# Shaping a nanobody against ATP23

A proline sits on a loop of the target, offering its nonpolar ring at a site otherwise rich in histidines and acidic side chains. The target is the mitochondrial inner membrane protease ATP23 from Plasmodiophoridae, and the binder is a nanobody. Nothing here is measured: all structures and binding outcomes are computed.

Target sequence: MSDVRGGGACSPKRSVLRTPVPCRSSNRIGCCTSRIVMGAGSDDDKRRHDTCEEWKNSAMKDAYVRFMVAAMATAGCRIDASYFKCQPCDRLVGGGLYYDDDGNSSVILCENRLTSESQTATVAAHELIHAFDNCRAHHDPGNLQHHACTEIRAASLSGDCRFMNEIMRGHYKVMKQHQACVRRRAILSVRMNPNCQNDEQAATAVDSVWDTCFADTAPFERLP

Starting nanobody: QVQLQESGGGLVEAGGSLRLSCLGSGLKRPLAVTGWFRQAPGKEREFVASIRWSSGSTNYADSVKGRFTISRDNAKNTVYLQMSSLKPEDTAVYYCAGVRSFSQYVWGQGTQVTVSS

Numbering runs sequentially along each chain, with no antibody scheme. Each round makes its swaps in the parent, the best binder so far.

## Round 1: K28->T and F102->K

Problem: Is K28->T with F102->K favourable or unfavourable for binding?

Solution: Unfavourable, by prediction. In the parent, K28 of CDR1 forms a salt bridge with target D102, while F102 of CDR3 nestles among target residues including H139, P141, H147 and T150. The variant cannot be placed reliably, and either loss could be responsible.

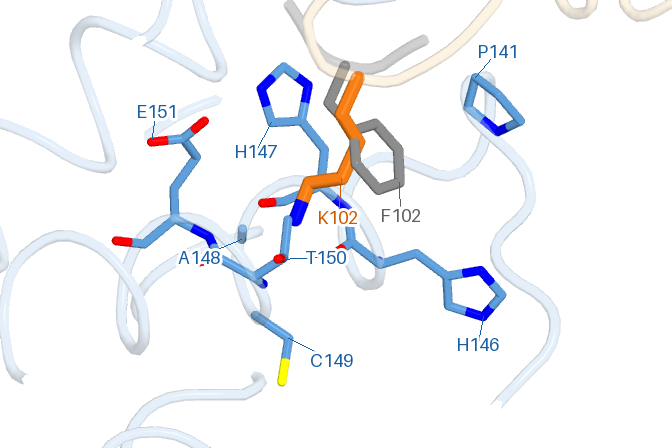
F102->K overlaid on the parent's pose near target P141, H147 and T150, with the old side chain gray, the new one orange and target residues blue. Here and below, any dashes link polar atoms that lie close in one sampled model; the text counts only contacts that most of the models share.

## Round 2: A32->K and Y105->Q

Problem: Does the variant with A32->K and Y105->Q bind more tightly than the parent?

Solution: No; predicted binding is weaker. The parent's A32, in CDR1, touches target P141, and its Y105, in CDR3, lies against target M192, N193 and P194. Both replacements are more polar, but their effects cannot be separated, and the new pose is uncertain.

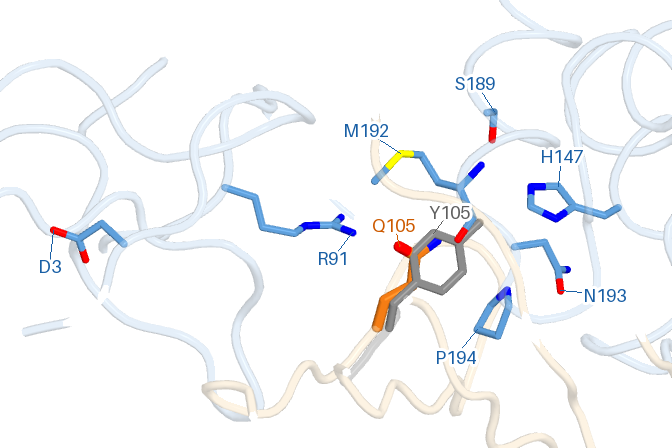
Y105->Q beside target M192, N193 and P194.

## Round 3: S103->H

Problem: What is the expected outcome of S103->H in CDR3?

Solution: Probably much improved binding. The serine hydrogen-bonds to the backbone of target L97. In a shifted pose, histidine bonds instead to target H147, E151 and S189, suggesting that a longer polar side chain can reach these helical residues. This variant becomes the parent.

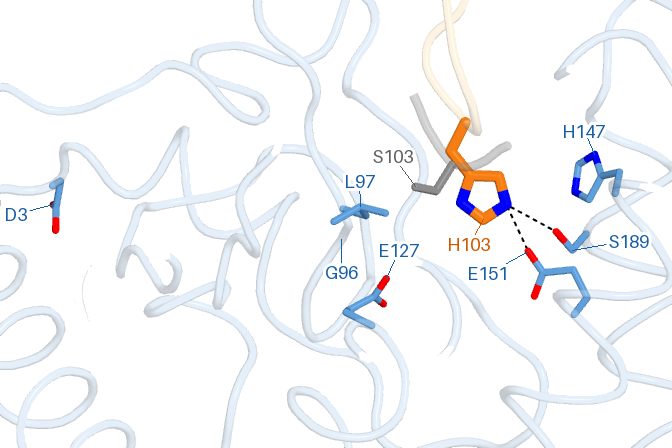
S103->H with target L97, H147, E151 and S189.

## Round 4: R52->Y

Problem: Does R52->Y, in CDR2, outperform the parent?

Solution: No, it is predicted to underperform badly. A salt bridge to target D140 gives way to hydrogen bonds with target N195 and the G142 backbone. The pose moves, and binder H103 loses its bond to target H147. Neutral contacts seem a poor substitute for the charge pair.

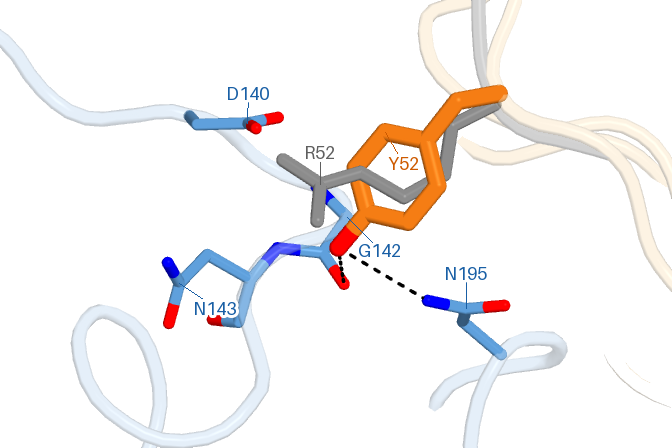
R52->Y near target D140, G142 and N195, with the parent overlaid on the new pose.

## Round 5: S54->Y and F102->M

Problem: Is S54->Y with F102->M favourable for binding?

Solution: Strongly unfavourable, as modelled. Binder S54, in CDR2, only grazes target D140, whereas binder F102 now rests against target H130, H139, H147 and T150. No dependable pose emerges. Losing the aromatic ring could hurt, as could adding bulk to CDR2.

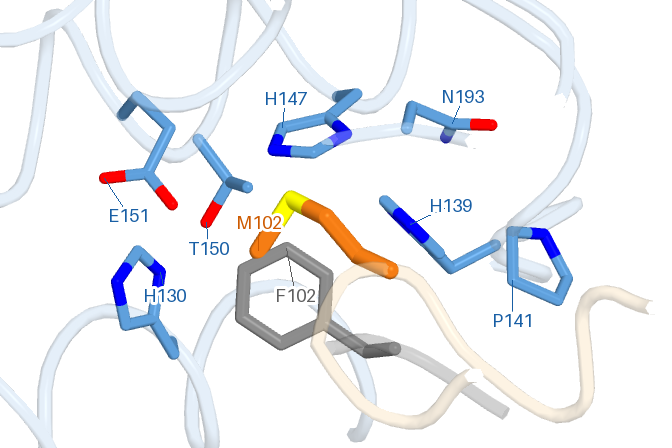
F102->M on the parent's pose, among target H130, H139, H147 and T150.

## Round 6: Q104->E

Problem: Does Q104->E, in CDR3, tighten binding?

Solution: No; computed binding is far weaker. Both side chains lie against target Y98 and Y99, but glutamate loses the hydrogen bond to the Y99 backbone. It lacks glutamine's amide donor, and its charge may also be unwelcome near the target's acidic loop.

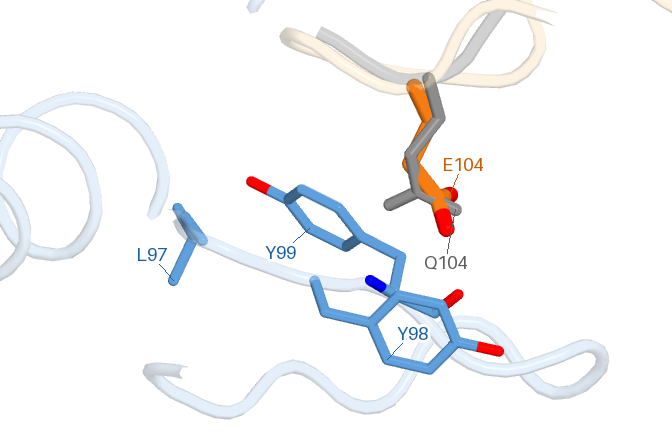
Q104->E beside target L97, Y98 and Y99.

## Round 7: Y105->E

Problem: What should we expect from Y105->E?

Solution: Probably greatly diminished binding. Tyrosine covers target M192, N193 and P194, while the glutamate variant finds no convincing placement. A small charged group is presumably ill suited to covering methionine and proline.

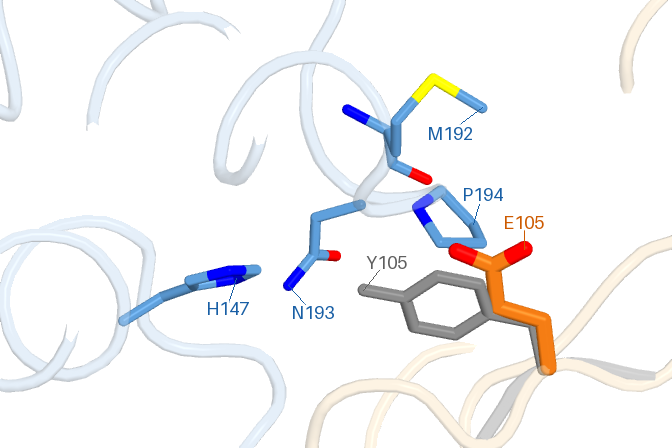
Y105->E on the parent's pose, near target M192, N193 and P194.

## Round 8: G98->S

Problem: Does G98->S, in CDR3, outperform the parent?

Solution: Yes, it is predicted to. Both residues merely brush target P194, so direct contact does not explain the gain. Elsewhere, binder R29 and R52 gain hydrogen bonds to the target backbone at D100 and G142 respectively, while binder H103 loses its bond to target H147. The benefit may be indirect. The new parent carries S98 and H103.

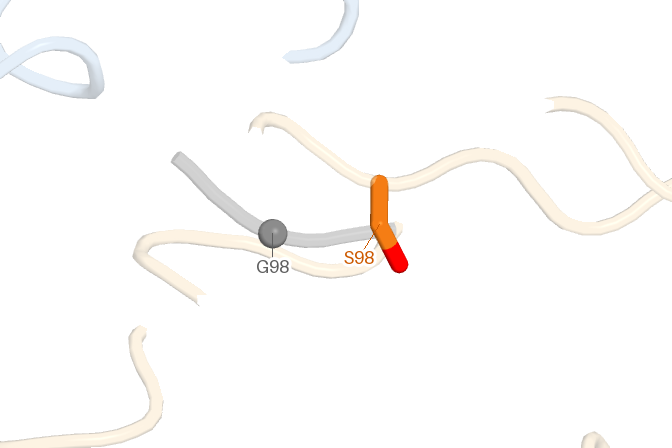
G98->S, with no target residue close enough to draw.

## Round 9: F102->W

Problem: Is F102->W favourable or unfavourable?

Solution: Highly unfavourable in the prediction. Tryptophan keeps phenylalanine's neighbours and also reaches target N134, but binder R29 loses its backbone bond to target D100. The larger ring may fit this histidine-lined pocket less comfortably despite touching more of it.

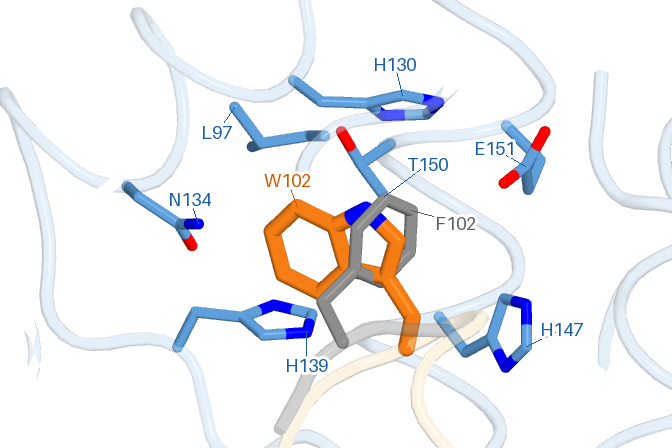
F102->W among target H130, N134, H139, H147 and T150.

## Round 10: R52->Y

Problem: With S98 in the binder, does R52->Y give tighter binding?

Solution: No; modelled binding is much weaker. The parent's arginine engages both target D140 and the G142 backbone, and the variant's placement is unresolved. As in round 4, the missing positive charge is a plausible cause.

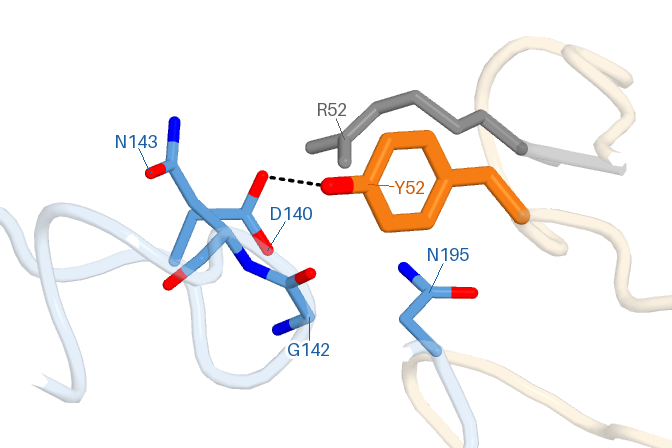
R52->Y near target D140, G142, N143 and N195.

## Round 11: A32->Y

Problem: What is the expected outcome of A32->Y?

Solution: Probably unchanged binding. Alanine here only skims target D140, P141 and G142. Tyrosine settles against that proline, and binder H103 regains its bond to target H147, without evident net benefit. The parent keeps A32.

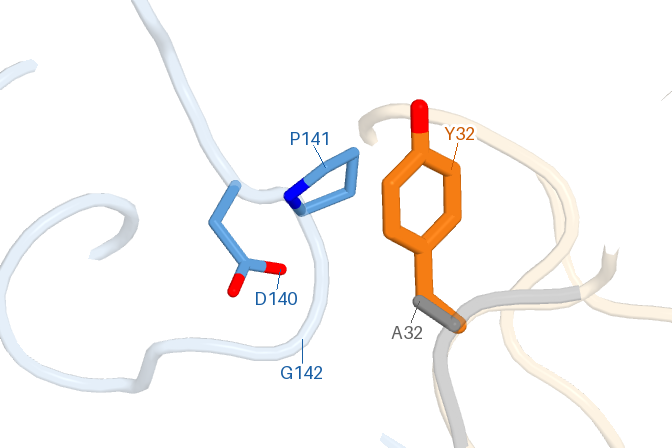
A32->Y beside target D140, P141 and G142.

## Round 12: V99->I

Problem: Does V99->I, in CDR3, outperform the parent?

Solution: No, it falls far short in predicted binding. Either side chain contacts target P141 and P194, but with isoleucine, binder R29 loses its bonds to the backbone of target D100 and D101. Extra bulk between the prolines may disturb the fit farther away.

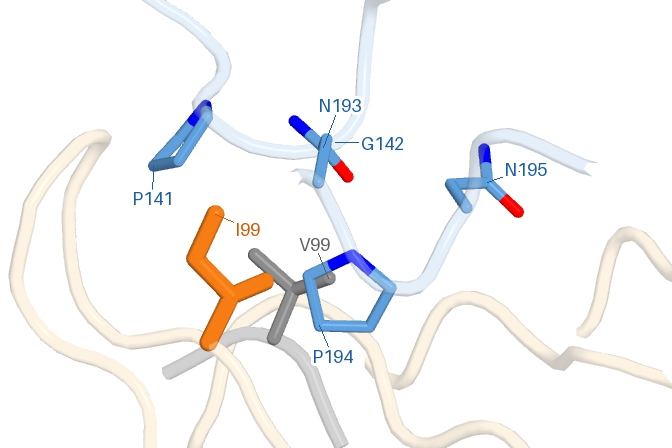
V99->I with target P141, G142 and P194.

## Round 13: R52->Y and V99->I

Problem: Are R52->Y and V99->I favourable together?

Solution: The pair is computed to be very unfavourable. It removes the binder's partner for target D140 and enlarges the side chain between target P141 and P194, leaving no trustworthy pose. Each swap is costly alone, and neither rescues the other.

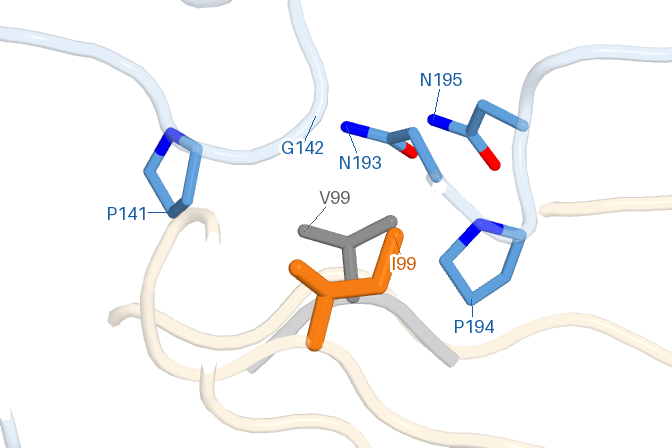
V99->I in the double variant, near target P141 and P194.

## Round 14: V99->S

Problem: Does the V99->S variant bind more tightly than the parent?

Solution: No; predicted binding is far weaker. Serine keeps contact with target P194 but loses P141. The binder shifts, and its A97 leaves target P194. Taken with round 12, this suggests that the gap needs a nonpolar group of about valine's size.

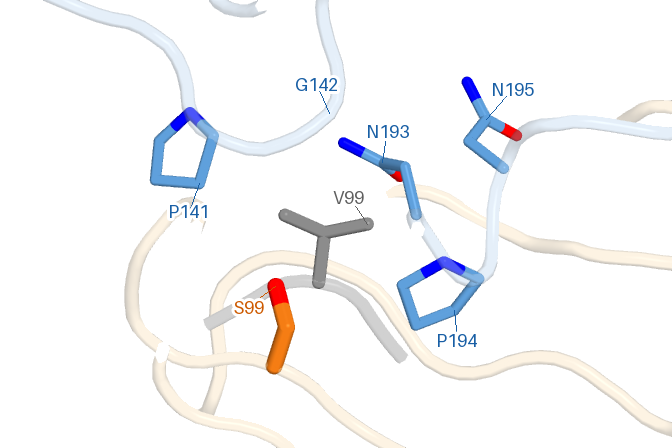
V99->S with target P141, N193 and P194.

## Round 15: S98->G and H103->R

Problem: What should we expect from S98->G with H103->R?

Solution: Probably improved binding. Binder position 98 still hardly meets target P194. Arginine trades histidine's hydrogen bonds with target E151 and S189 for a salt bridge to E151, which binder F102 now touches too. This design differs from the already surpassed round 3 parent only at 103, which points to arginine as an advantage, though the effect of restoring glycine is unknown. Both swaps carry forward.

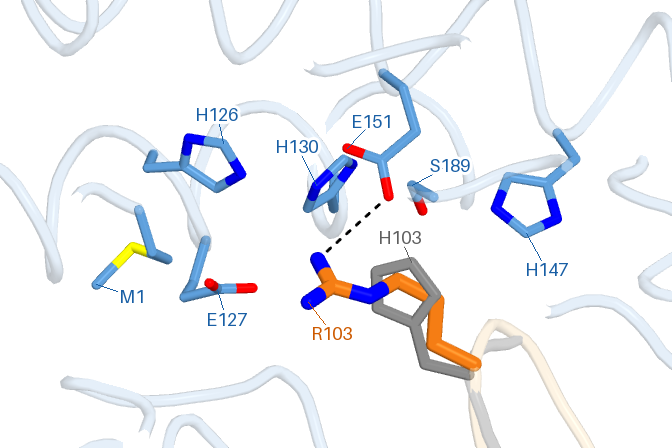
H103->R among target E127, H130, H147, E151 and S189.

## Round 16: Y105->W

Problem: Does Y105->W outperform the parent?

Solution: No, it is modelled to underperform by a wide margin. Tryptophan retains target M192, N193 and P194 and adds H147, but the pose changes. Binder R103 gains a salt bridge to target E127, while binder R29 loses contacts with target D100 and G103. The bigger ring may force a poorer overall fit, and the parent stands.

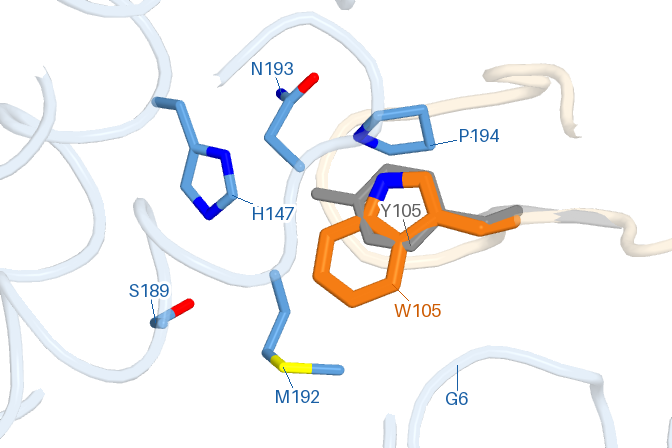
Y105->W near target H147, M192 and P194, with the parent overlaid on the new pose.

## What the target wants

The best design comes from round 15 and differs from the start only by S103->R. Its predicted binding is far better, and its interface is modelled with confidence.

Final nanobody: QVQLQESGGGLVEAGGSLRLSCLGSGLKRPLAVTGWFRQAPGKEREFVASIRWSSGSTNYADSVKGRFTISRDNAKNTVYLQMSSLKPEDTAVYYCAGVRSFRQYVWGQGTQVTVSS

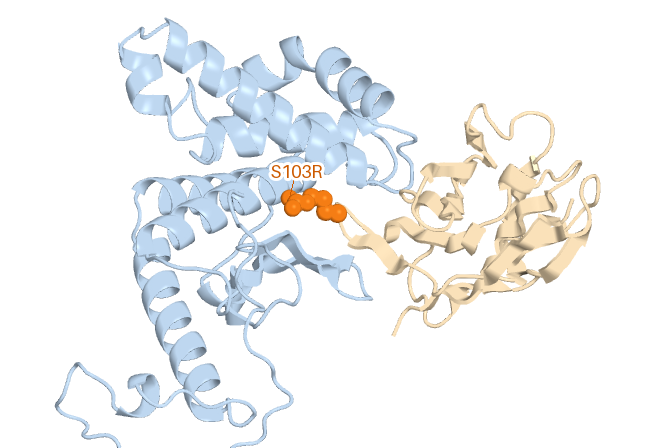
The final complex, with the target pale blue, the binder pale orange and the S103->R side chain as orange spheres.

The predictions favour a long polar side chain at binder position 103, best of those tried an arginine paired with target E151. Around it in CDR3, they favour valine at 99 between the target's prolines, phenylalanine at 102 among its histidines, a neutral amide at 104 against its Y99 backbone, and tyrosine at 105 over its M192 to P194 stretch.

In CDR2, they favour keeping R52 opposite target D140. Binder K28 and R100 also pair with target aspartates, though neither is tested alone, and binder position 32 tolerates tyrosine without gain.

The predictions argue against glutamate at binder 104 or 105, tryptophan at 102 or 105, tyrosine at 52, and isoleucine or serine at 99. At this site, matching size and charge appears to matter more than adding contacts.